User: The target is a murein L,D-transpeptidase catalytic domain family protein from Gammaproteobacteria. Its site consists mostly of loops, with some helix and strand residues.

Target sequence: MLYTTLKGLLFSACCSFLFALNTATAQERPSNPFNYAPLGNDQSILVMLNKLSRAAPAANPRVISLALSALDCALTQGMSPARNLTVIDYSLVSTQPRLWVFDLATGKLLFQELVAHGMKTGKNFARNFSNTYGSHQTSLGLFRTKETYVGANGYSLRMEGLESGFNDKAMERAIVFHGADYVDLKLAKKLGHLGRSHGCPAVRRGIARKVIDTIKGEQFLFSYYPDQQWLAKSQFLNCSNNQSLAKN

Starting minibinder: MSLVEQMMESVKKFMEKHKNNKNYLDVAESIYDRLEEIYKNPNGPDVPQKVSDIEMLIYELVEELPGDKLLKEMAKLVMKKKIEEDKKRQ

Predicted structure:
């Protein structure tokens, strides 16, 4: 409490000038993912955005920017340090890679994959999203990954939805990250869209264990769509430190 | 007949009924191939995953043909197979 308040006061008054002169954020920290500190300001976010955008030229920089803003909000609120960040852009057609996993210590792209959305979210274009149990729709926003288990979909990753009203029913809805054989472009050409789930993000079976083992354990996953209600009302996109980035 | 064999029979009937629709045939063949894999190795560790994949492929066809009786029967059979597999894991 006092540490957070003192930190804010120093940055808002005199330390803004000193912080701007101290561009130490231009140097990469050692590759120790458990010591990754919160980004803490717009300048640090812009440096990371540049690294991630160069690593993933097919990803929309605006979506990466929103994902970094949401992550920074979570870290500033005292959530566990992040080693990696997963970004899903559901505004892209399901038959294009629209999932990216970034290493935050190095700024490198670890994975670029297709990802399924929920059957009631849409066909090739995702258009309908929900937090409602039984909707068979994908949810939007920031998630925190949890433990793995073996269930009906095989090796699966539990995810906690962090955004009240938008995805915070995810655990209750049993929304998990898993592999599936219907995530396959050959089949998608016959269907007119990638195979779909009941709301879980699913990747191709052959990569699923690698992705899950990378992103498990209190890491962050950001699911994007240009939904005006979510963009306007998400507390993670409208965090006091990152408000200007969320409005662009 | 086992649930897998019953589903394989229903898929065969569906493919004959829709023999002039290549897209439906291709999806049905994908279902059949996965059922055949389960038939050949019914206690394999990946059977629950294959059953879940088959279920979703059946629902893809149900969405295109919502009144089709063979697809409705396949949906019932795959749900019974899921329950059967869940009981094995308890």
């Amino acid at each position: 409490m006092l540490y957070t308040t003192l930190k804010g006061l120093l940055f808002s008054a005199c330390c803004s000038f000193l912080f701007a002169l101290n561009t130490a954020t231009a140097q990469e920290r050692p590759s120790n993912p458990f010591n990754y500190a919160p980004l803490g300001n717009d300048q640090s976010i812009l440096v990371m955005l540049n690294k991630l955008s160069r690593a993933a030229p097919a990803a929309n920089p605006r979506v990466i920017s929103l994902a970094l803003s949401a992550l920074d909000c979570a870290l500033t609120q005292g959530m566990s340090p992040a080693r990696n960040l997963t970004v899903i852009d559901y505004s892209l057609v399901s038959t294009q890679p629209r999932l990216w996993v970034f290493d935050l210590a190095t700024g490198k792209l670890l994975f670029q994959e297709l990802v399924a959305h929920g059957m009631k979210t849409g066909k090739n274009f995702a258009r309908n999203f929900s937090n409602t149990y039984g909707s068979h729709q994908t949810s939007l926003g920031l998630f925190r990954t949890k433990e793995t288990y073996v269930g009906a979909n095989g090796y699966s990753l539990r995810m906690e939805g962090l955004e009240s009203g938008f995805n915070d029913k995810a655990m209750e809805r049993a929304i998990v990250f898993h592999g599936a054989d219907y995530v396959d472009l050959k089949l998608a050409k016959k269907l007119g869209h990638l195979g779909r789930s009941h709301g879980c993000p699913a990747v191709r079976r052959g990569i699923a264990r690698k992705v899950i083992d990378t992103i498990k354990g209190e890491q962050f996953l950001f699911s994007y769509y240009p939904d005006q209600q979510w963009l306007a009302k998400s507390q993670f996109l409208n965090c006091s430190n990152n408000q200007s980035l969320a409005k662009n | 007949m086992s649930l897998v064999e019953q589903m394989m029979e229903s898929v065969k009937k569906f493919m004959e009924k829709h023999k002039n629709n290549k897209n439906y045939l291709d999806v049905a063949e994908s279902i059949y191939d996965r059922l055949e894999e389960i038939y050949k190795n019914p206690n394999g560790p990946d059977v629950p995953q294959k059953v879940s994949d088959i279920e979703m492929l059946i629902y893809e066809l149900v969405e295109e043909l919502p009144g089709d009786k063979l697809l409705k029967e396949m949906a019932k059979l795959v749900m019974k197979k899921k329950i059967e597999e869940d009981k094995k894991r308890q």

How do they meet?

Model: The 90-residue binder lays helix 3 across the site, supported by helix 2. It meets nonpolar target residues such as Met119 and Leu191, and charged ones such as Asp181, Arg196 and Arg205. Every structure and outcome here is computed rather than measured. Each round edits the parent, the best design so far.

User: What does Glu29→Gln do?

Model: It is predicted to be beneficial and joins the parent. Neither side chain at this helix 2 position holds a target contact. Binder Glu60 gains a hydrogen bond to target His193, but any link to the edit is indirect.

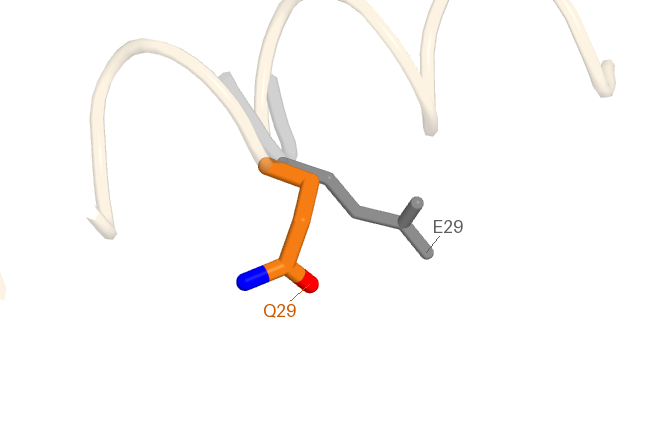
Glu29→Gln, old side chain gray and new orange, with no target residue (otherwise blue) near enough to draw. Each close-up shows one of several predicted models, with close polar atoms joined by dashes; a bond that most other predictions lack is treated as absent in the text.

User: And Glu60→Gln/Glu64→Gln?

Model: The pair is predicted to be strongly deleterious, so the parent stays. On helix 3, Glu60 forms a salt bridge with target Arg196 and hydrogen bonds to its backbone and to His193, while Glu64 pairs with target Lys123. Gln60 merely rests against target Gly195, and Gln64 bonds to the Leu191 backbone. The basic residues here probably need negative partners.

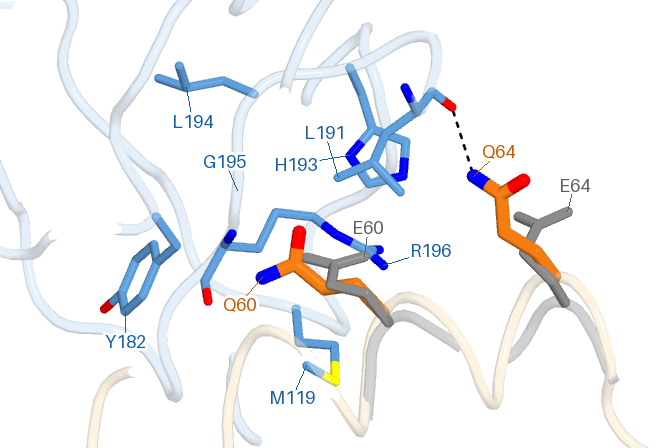
Glu60→Gln/Glu64→Gln with target Leu191, His193, Gly195 and Arg196.

User: What about Asn23→Glu/Glu63→Trp?

Model: The prediction is strongly deleterious, and both are dropped. In the parent, Asn23 on helix 2 lies against target Lys190, and Glu63 on helix 3 pairs with target Arg196. The variant cannot be placed reliably, so blaming the lost salt bridge or tryptophan's bulk is conjecture.

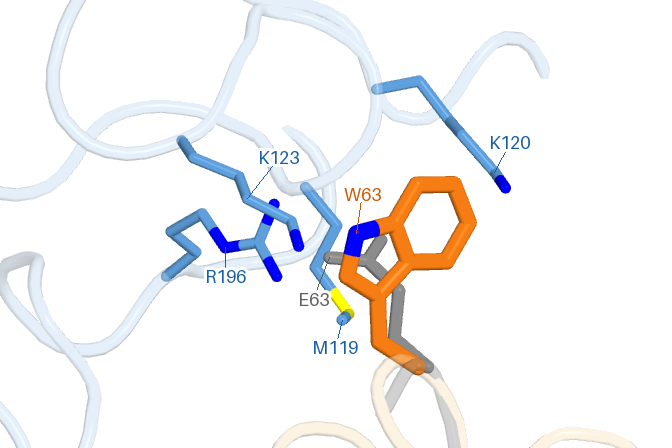
Glu63→Trp overlaid on the parent's pose, near target Lys123 and Arg196.

User: How does Leu57→Asn/Glu60→Arg fare?

Model: It is predicted to be highly deleterious and is discarded. Leu57 on helix 3 sits against target Leu187, whereas polar Asn57 only grazes Asp181 and Tyr182. Arg60 touches target Leu191 and Gly195 but loses the bonds to Arg196. Charge reversal and lost hydrophobic contact may both contribute.

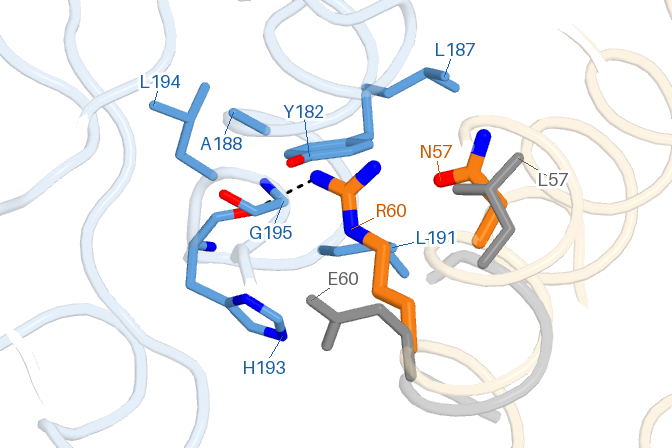
Leu57→Asn/Glu60→Arg with target Tyr182, Leu187, Leu191 and Gly195.

User: And Tyr59→Leu/Glu60→Arg?

Model: This too is predicted to be strongly deleterious, leaving the parent unchanged. Tyr59 on helix 3 normally contacts target Met119 and His198, but the variant has no dependable pose. Placing a positive charge by target Arg196 is a plausible cause, though this round cannot separate the edits.

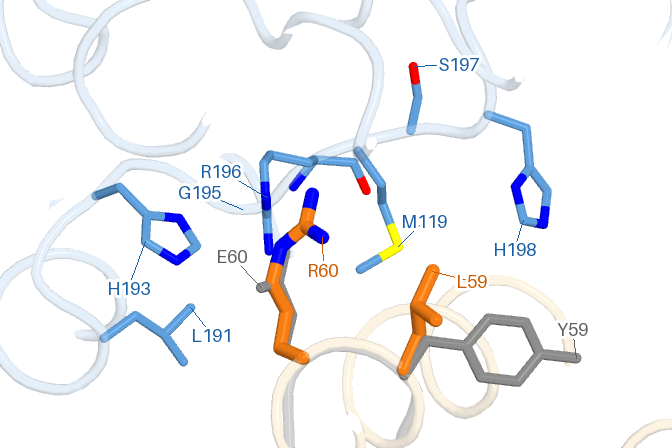
Tyr59→Leu/Glu60→Arg overlaid on the parent's pose, with target Met119, Arg196 and His198.

User: What comes of Pro48→Tyr/Glu60→Thr?

Model: A strongly deleterious effect is predicted, and neither is kept. On helix 3, Tyr48 leans on target Ala152, which proline only brushed. Thr60 still touches target Leu191 but bonds to neither His193 nor Arg196, presumably because it is short and uncharged.

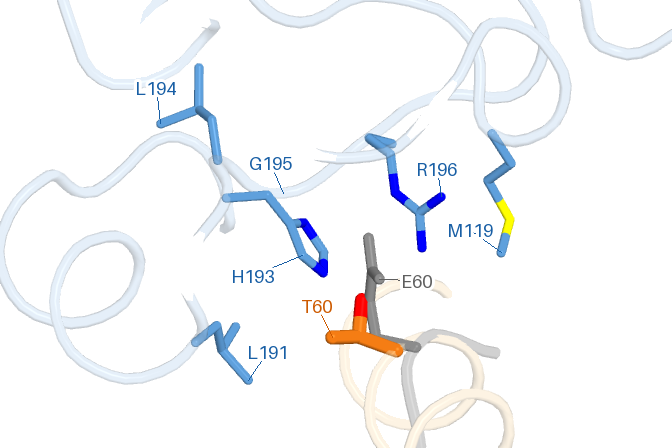
Glu60→Thr with target Leu191, His193 and Arg196.

User: How about Asp26→Gln/Val27→Met?

Model: These helix 2 edits are predicted to be highly deleterious and are dropped. Asp26 forms a salt bridge with target Lys190, which Gln26 hardly reaches. Met27 meets target Leu191 as valine did, while binder Asn23 loses Lys190. Lost charge or added bulk could be unsettling this helix's fit.

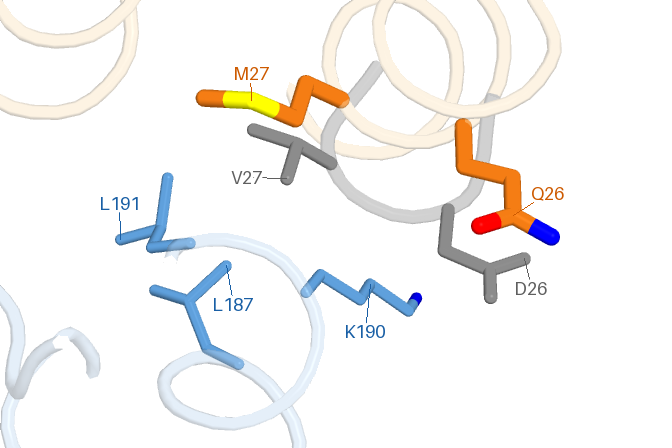
Asp26→Gln/Val27→Met with target Leu187, Lys190 and Leu191.

User: And Ser10→Ala/Tyr59→Leu?

Model: Together they are predicted to be beneficial, and both enter the parent. Position 10 on helix 1 has no lasting target contact either way. Leu59 keeps target Met119 but gives up His198, and binder Gln49 loses its hydrogen bond to target Arg205. Contacts don't explain the gain, though both new residues suit helices. Leucine's acceptability here points to Arg60 as the problem in their earlier pairing.

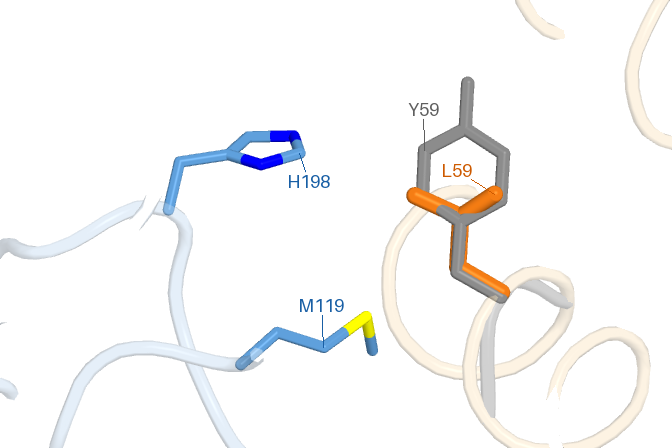
Tyr59→Leu with target Met119 and His198.

User: What does Arg34→Tyr/Glu60→Ile do?

Model: It is predicted to be strongly deleterious, so the parent stands. No trustworthy pose emerges. The parent's Arg34, on helix 2, pairs with target Asp181, and Glu60 with target Arg196, so removing both charges probably costs important anchors.

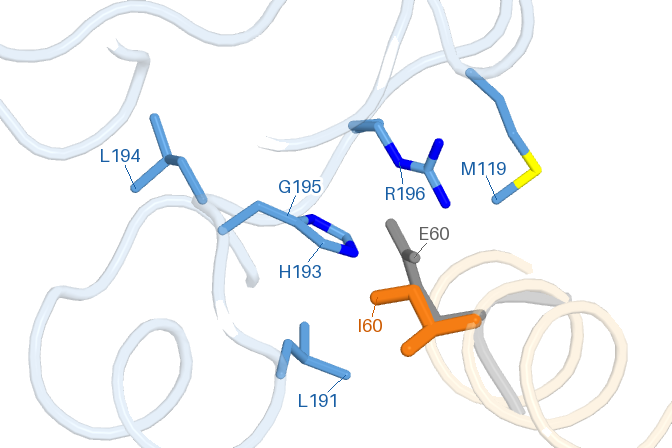
Glu60→Ile overlaid on the parent's pose, with target Leu191, His193 and Arg196.

User: And Glu60→Ile/Arg89→Ile?

Model: Again the prediction is strongly deleterious, and neither carries forward. Ile60 retains only the contact with target Leu191, while position 89 on helix 4 lets go of target Gly151. Nonpolar contact at position 60 seems a poor substitute for glutamate's polar bonds.

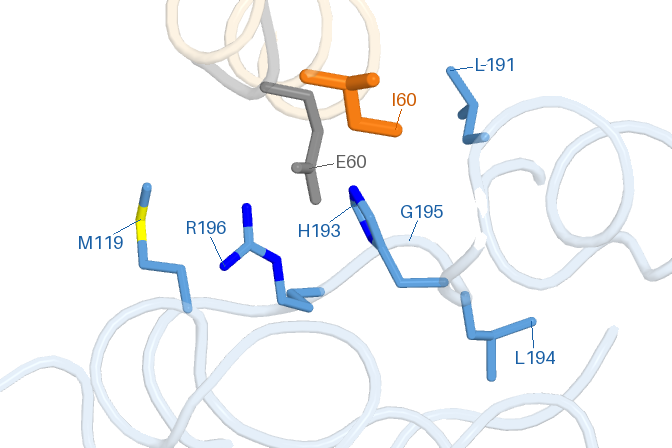
Glu60→Ile with target Met119, Leu191 and Arg196.

User: What about Pro48→Ala/Gln49→Ser?

Model: This pair is predicted to be beneficial and makes the new parent. Ala48 lightly touches target Gly151 as well as Ala152. Ser49 keeps target Asn153 but sheds glutamine's contacts with Ala152, Gly154 and Arg205, while binder Glu63 gains contact with target Lys123. Replacing proline may help helix 3 settle, but neither edit is isolated.

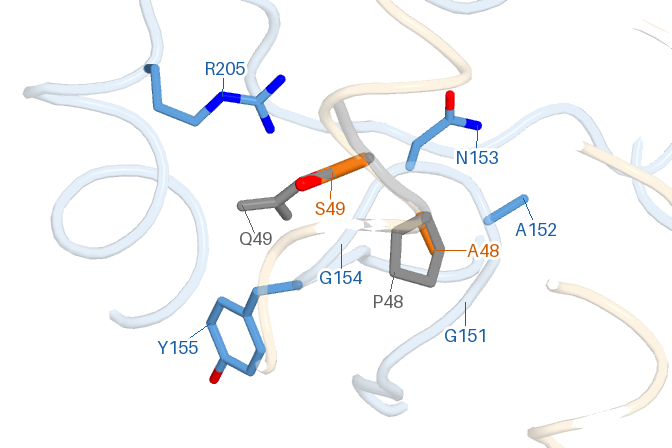
Pro48→Ala/Gln49→Ser with target Gly151, Ala152, Asn153 and Arg205.

User: How does Asp46→Ser/Asp53→Ser turn out?

Model: It is predicted to be deleterious and is not kept. Both lie on helix 3, but only Asp53 engages the target, pairing with Arg205 and hydrogen bonding to the Asp181 backbone. Ser53 just skims that patch. Those bonds apparently outweigh any repulsion from Asp181's nearby charge.

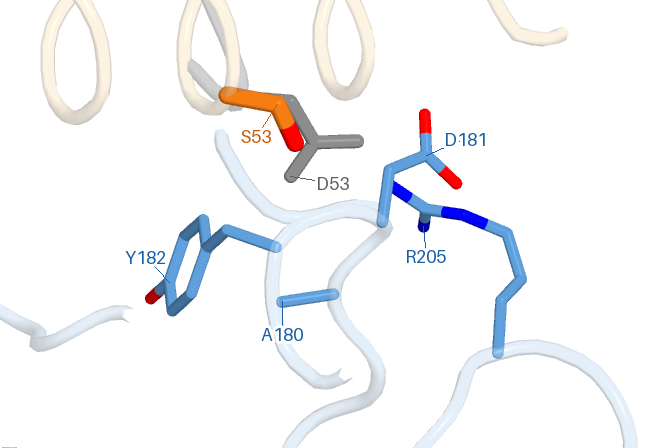
Asp53→Ser with target Ala180, Asp181, Tyr182 and Arg205.

User: And Leu70→Ile?

Model: The edit is predicted to be neutral, so the parent keeps leucine. Neither residue at this helix 4 position holds onto the target, and their similar chemistry probably changes little.

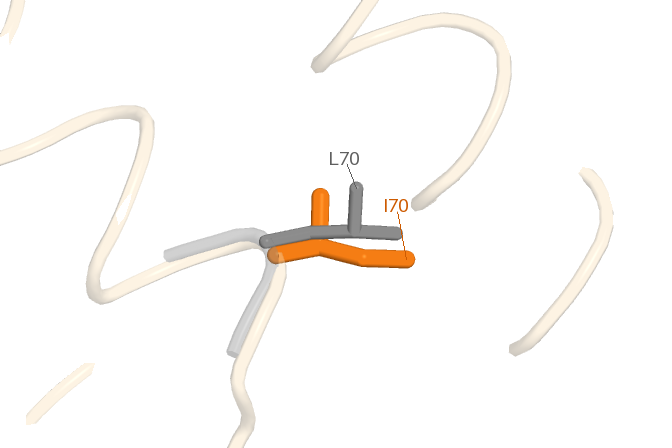
Leu70→Ile, with no target residue near enough to draw.

User: What does Met56→Tyr do?

Model: On its own it is predicted to be strongly deleterious, and methionine stays. Met56 on helix 3 nestles among target Met119, Tyr182, Ser197 and His198. The variant finds no reliable placement, suggesting that this spot accepts a flexible nonpolar chain better than a rigid, hydroxyl-tipped ring.

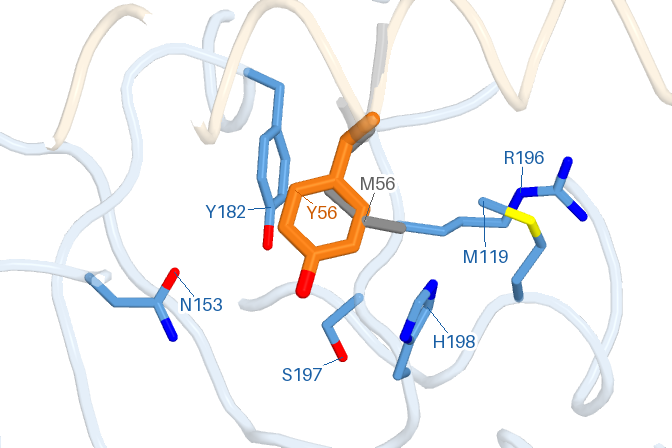
Met56→Tyr with target Met119, Tyr182, Ser197 and His198.

User: How about Asn23→Tyr/Glu55→Ser?

Model: A highly deleterious result is predicted, and both are set aside. Tyr23 contacts target Leu191 instead of Lys190. On helix 3, Glu55 hydrogen bonds to target His198, which serine is probably too short to reach. Either change could be responsible.

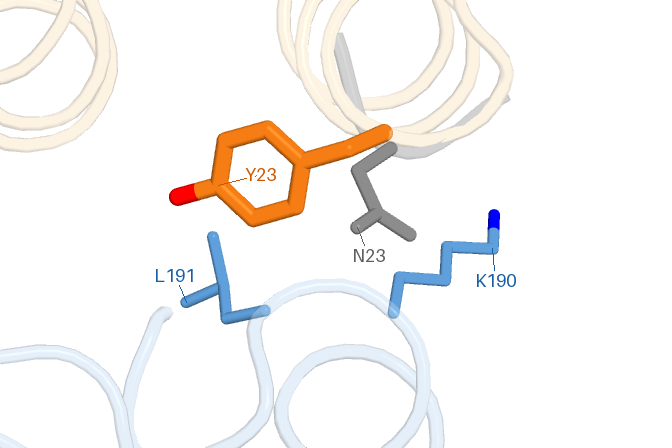
Asn23→Tyr with target Lys190 and Leu191, the parent overlaid on the new pose.

User: And Asn20→Gly/Tyr39→His?

Model: They are predicted to be neutral, and the parent is retained. Position 20 in a loop and position 39 on helix 2 make no persistent target contact before or after. Binder Glu63 slips off target Lys123 at no evident cost.

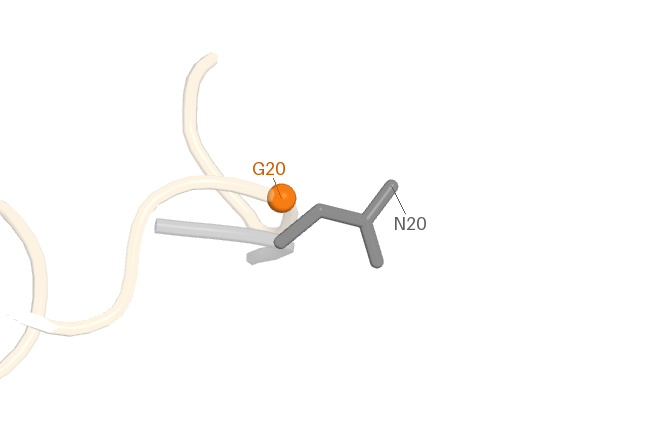
Asn20→Gly, with no target residue close enough to show.

User: Which design is best overall?

Model: The one carrying Ser10→Ala/Glu29→Gln/Pro48→Ala/Gln49→Ser/Tyr59→Leu. It is predicted to be far better than the start, with a confidently modelled interface.

Final sequence: MSLVEQMMEAVKKFMEKHKNNKNYLDVAQSIYDRLEEIYKNPNGPDVASKVSDIEMLILELVEELPGDKLLKEMAKLVMKKKIEEDKKRQ

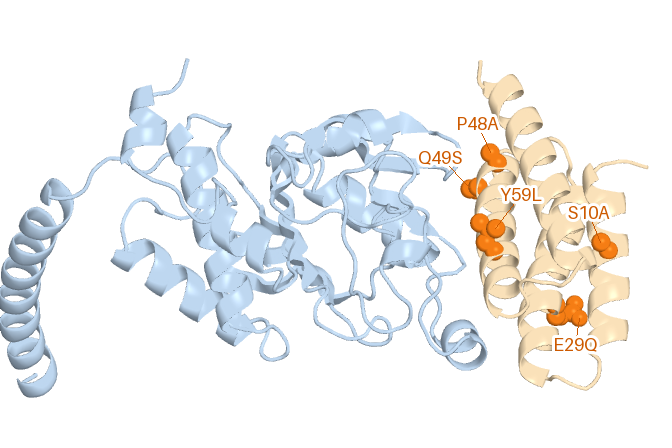
The final complex, target pale blue and binder pale orange, with side chains that differ from the start as orange spheres.

User: What does this target want from a binder?

Model: The predictions favor a helix with acidic side chains around a nonpolar center. Binder Glu60 and Glu63 pair with target Arg196, Glu64 with Lys123, and Asp53 with Arg205, while Glu55 hydrogen bonds to His198. In the center, binder Met56 supplies a flexible chain, with Leu57 against target Leu187 and Leu59 against Met119. Helix 2 adds Asp26 for target Lys190, Val27 for Leu191 and Arg34 for Asp181. Small residues at binder positions 48 and 49 are favored as a pair.

The predictions disfavor tyrosine at binder position 56 and the removal of salt-bridging charges. Every round replacing Glu60 is predicted to be strongly deleterious, a consistent warning even though each includes a second edit.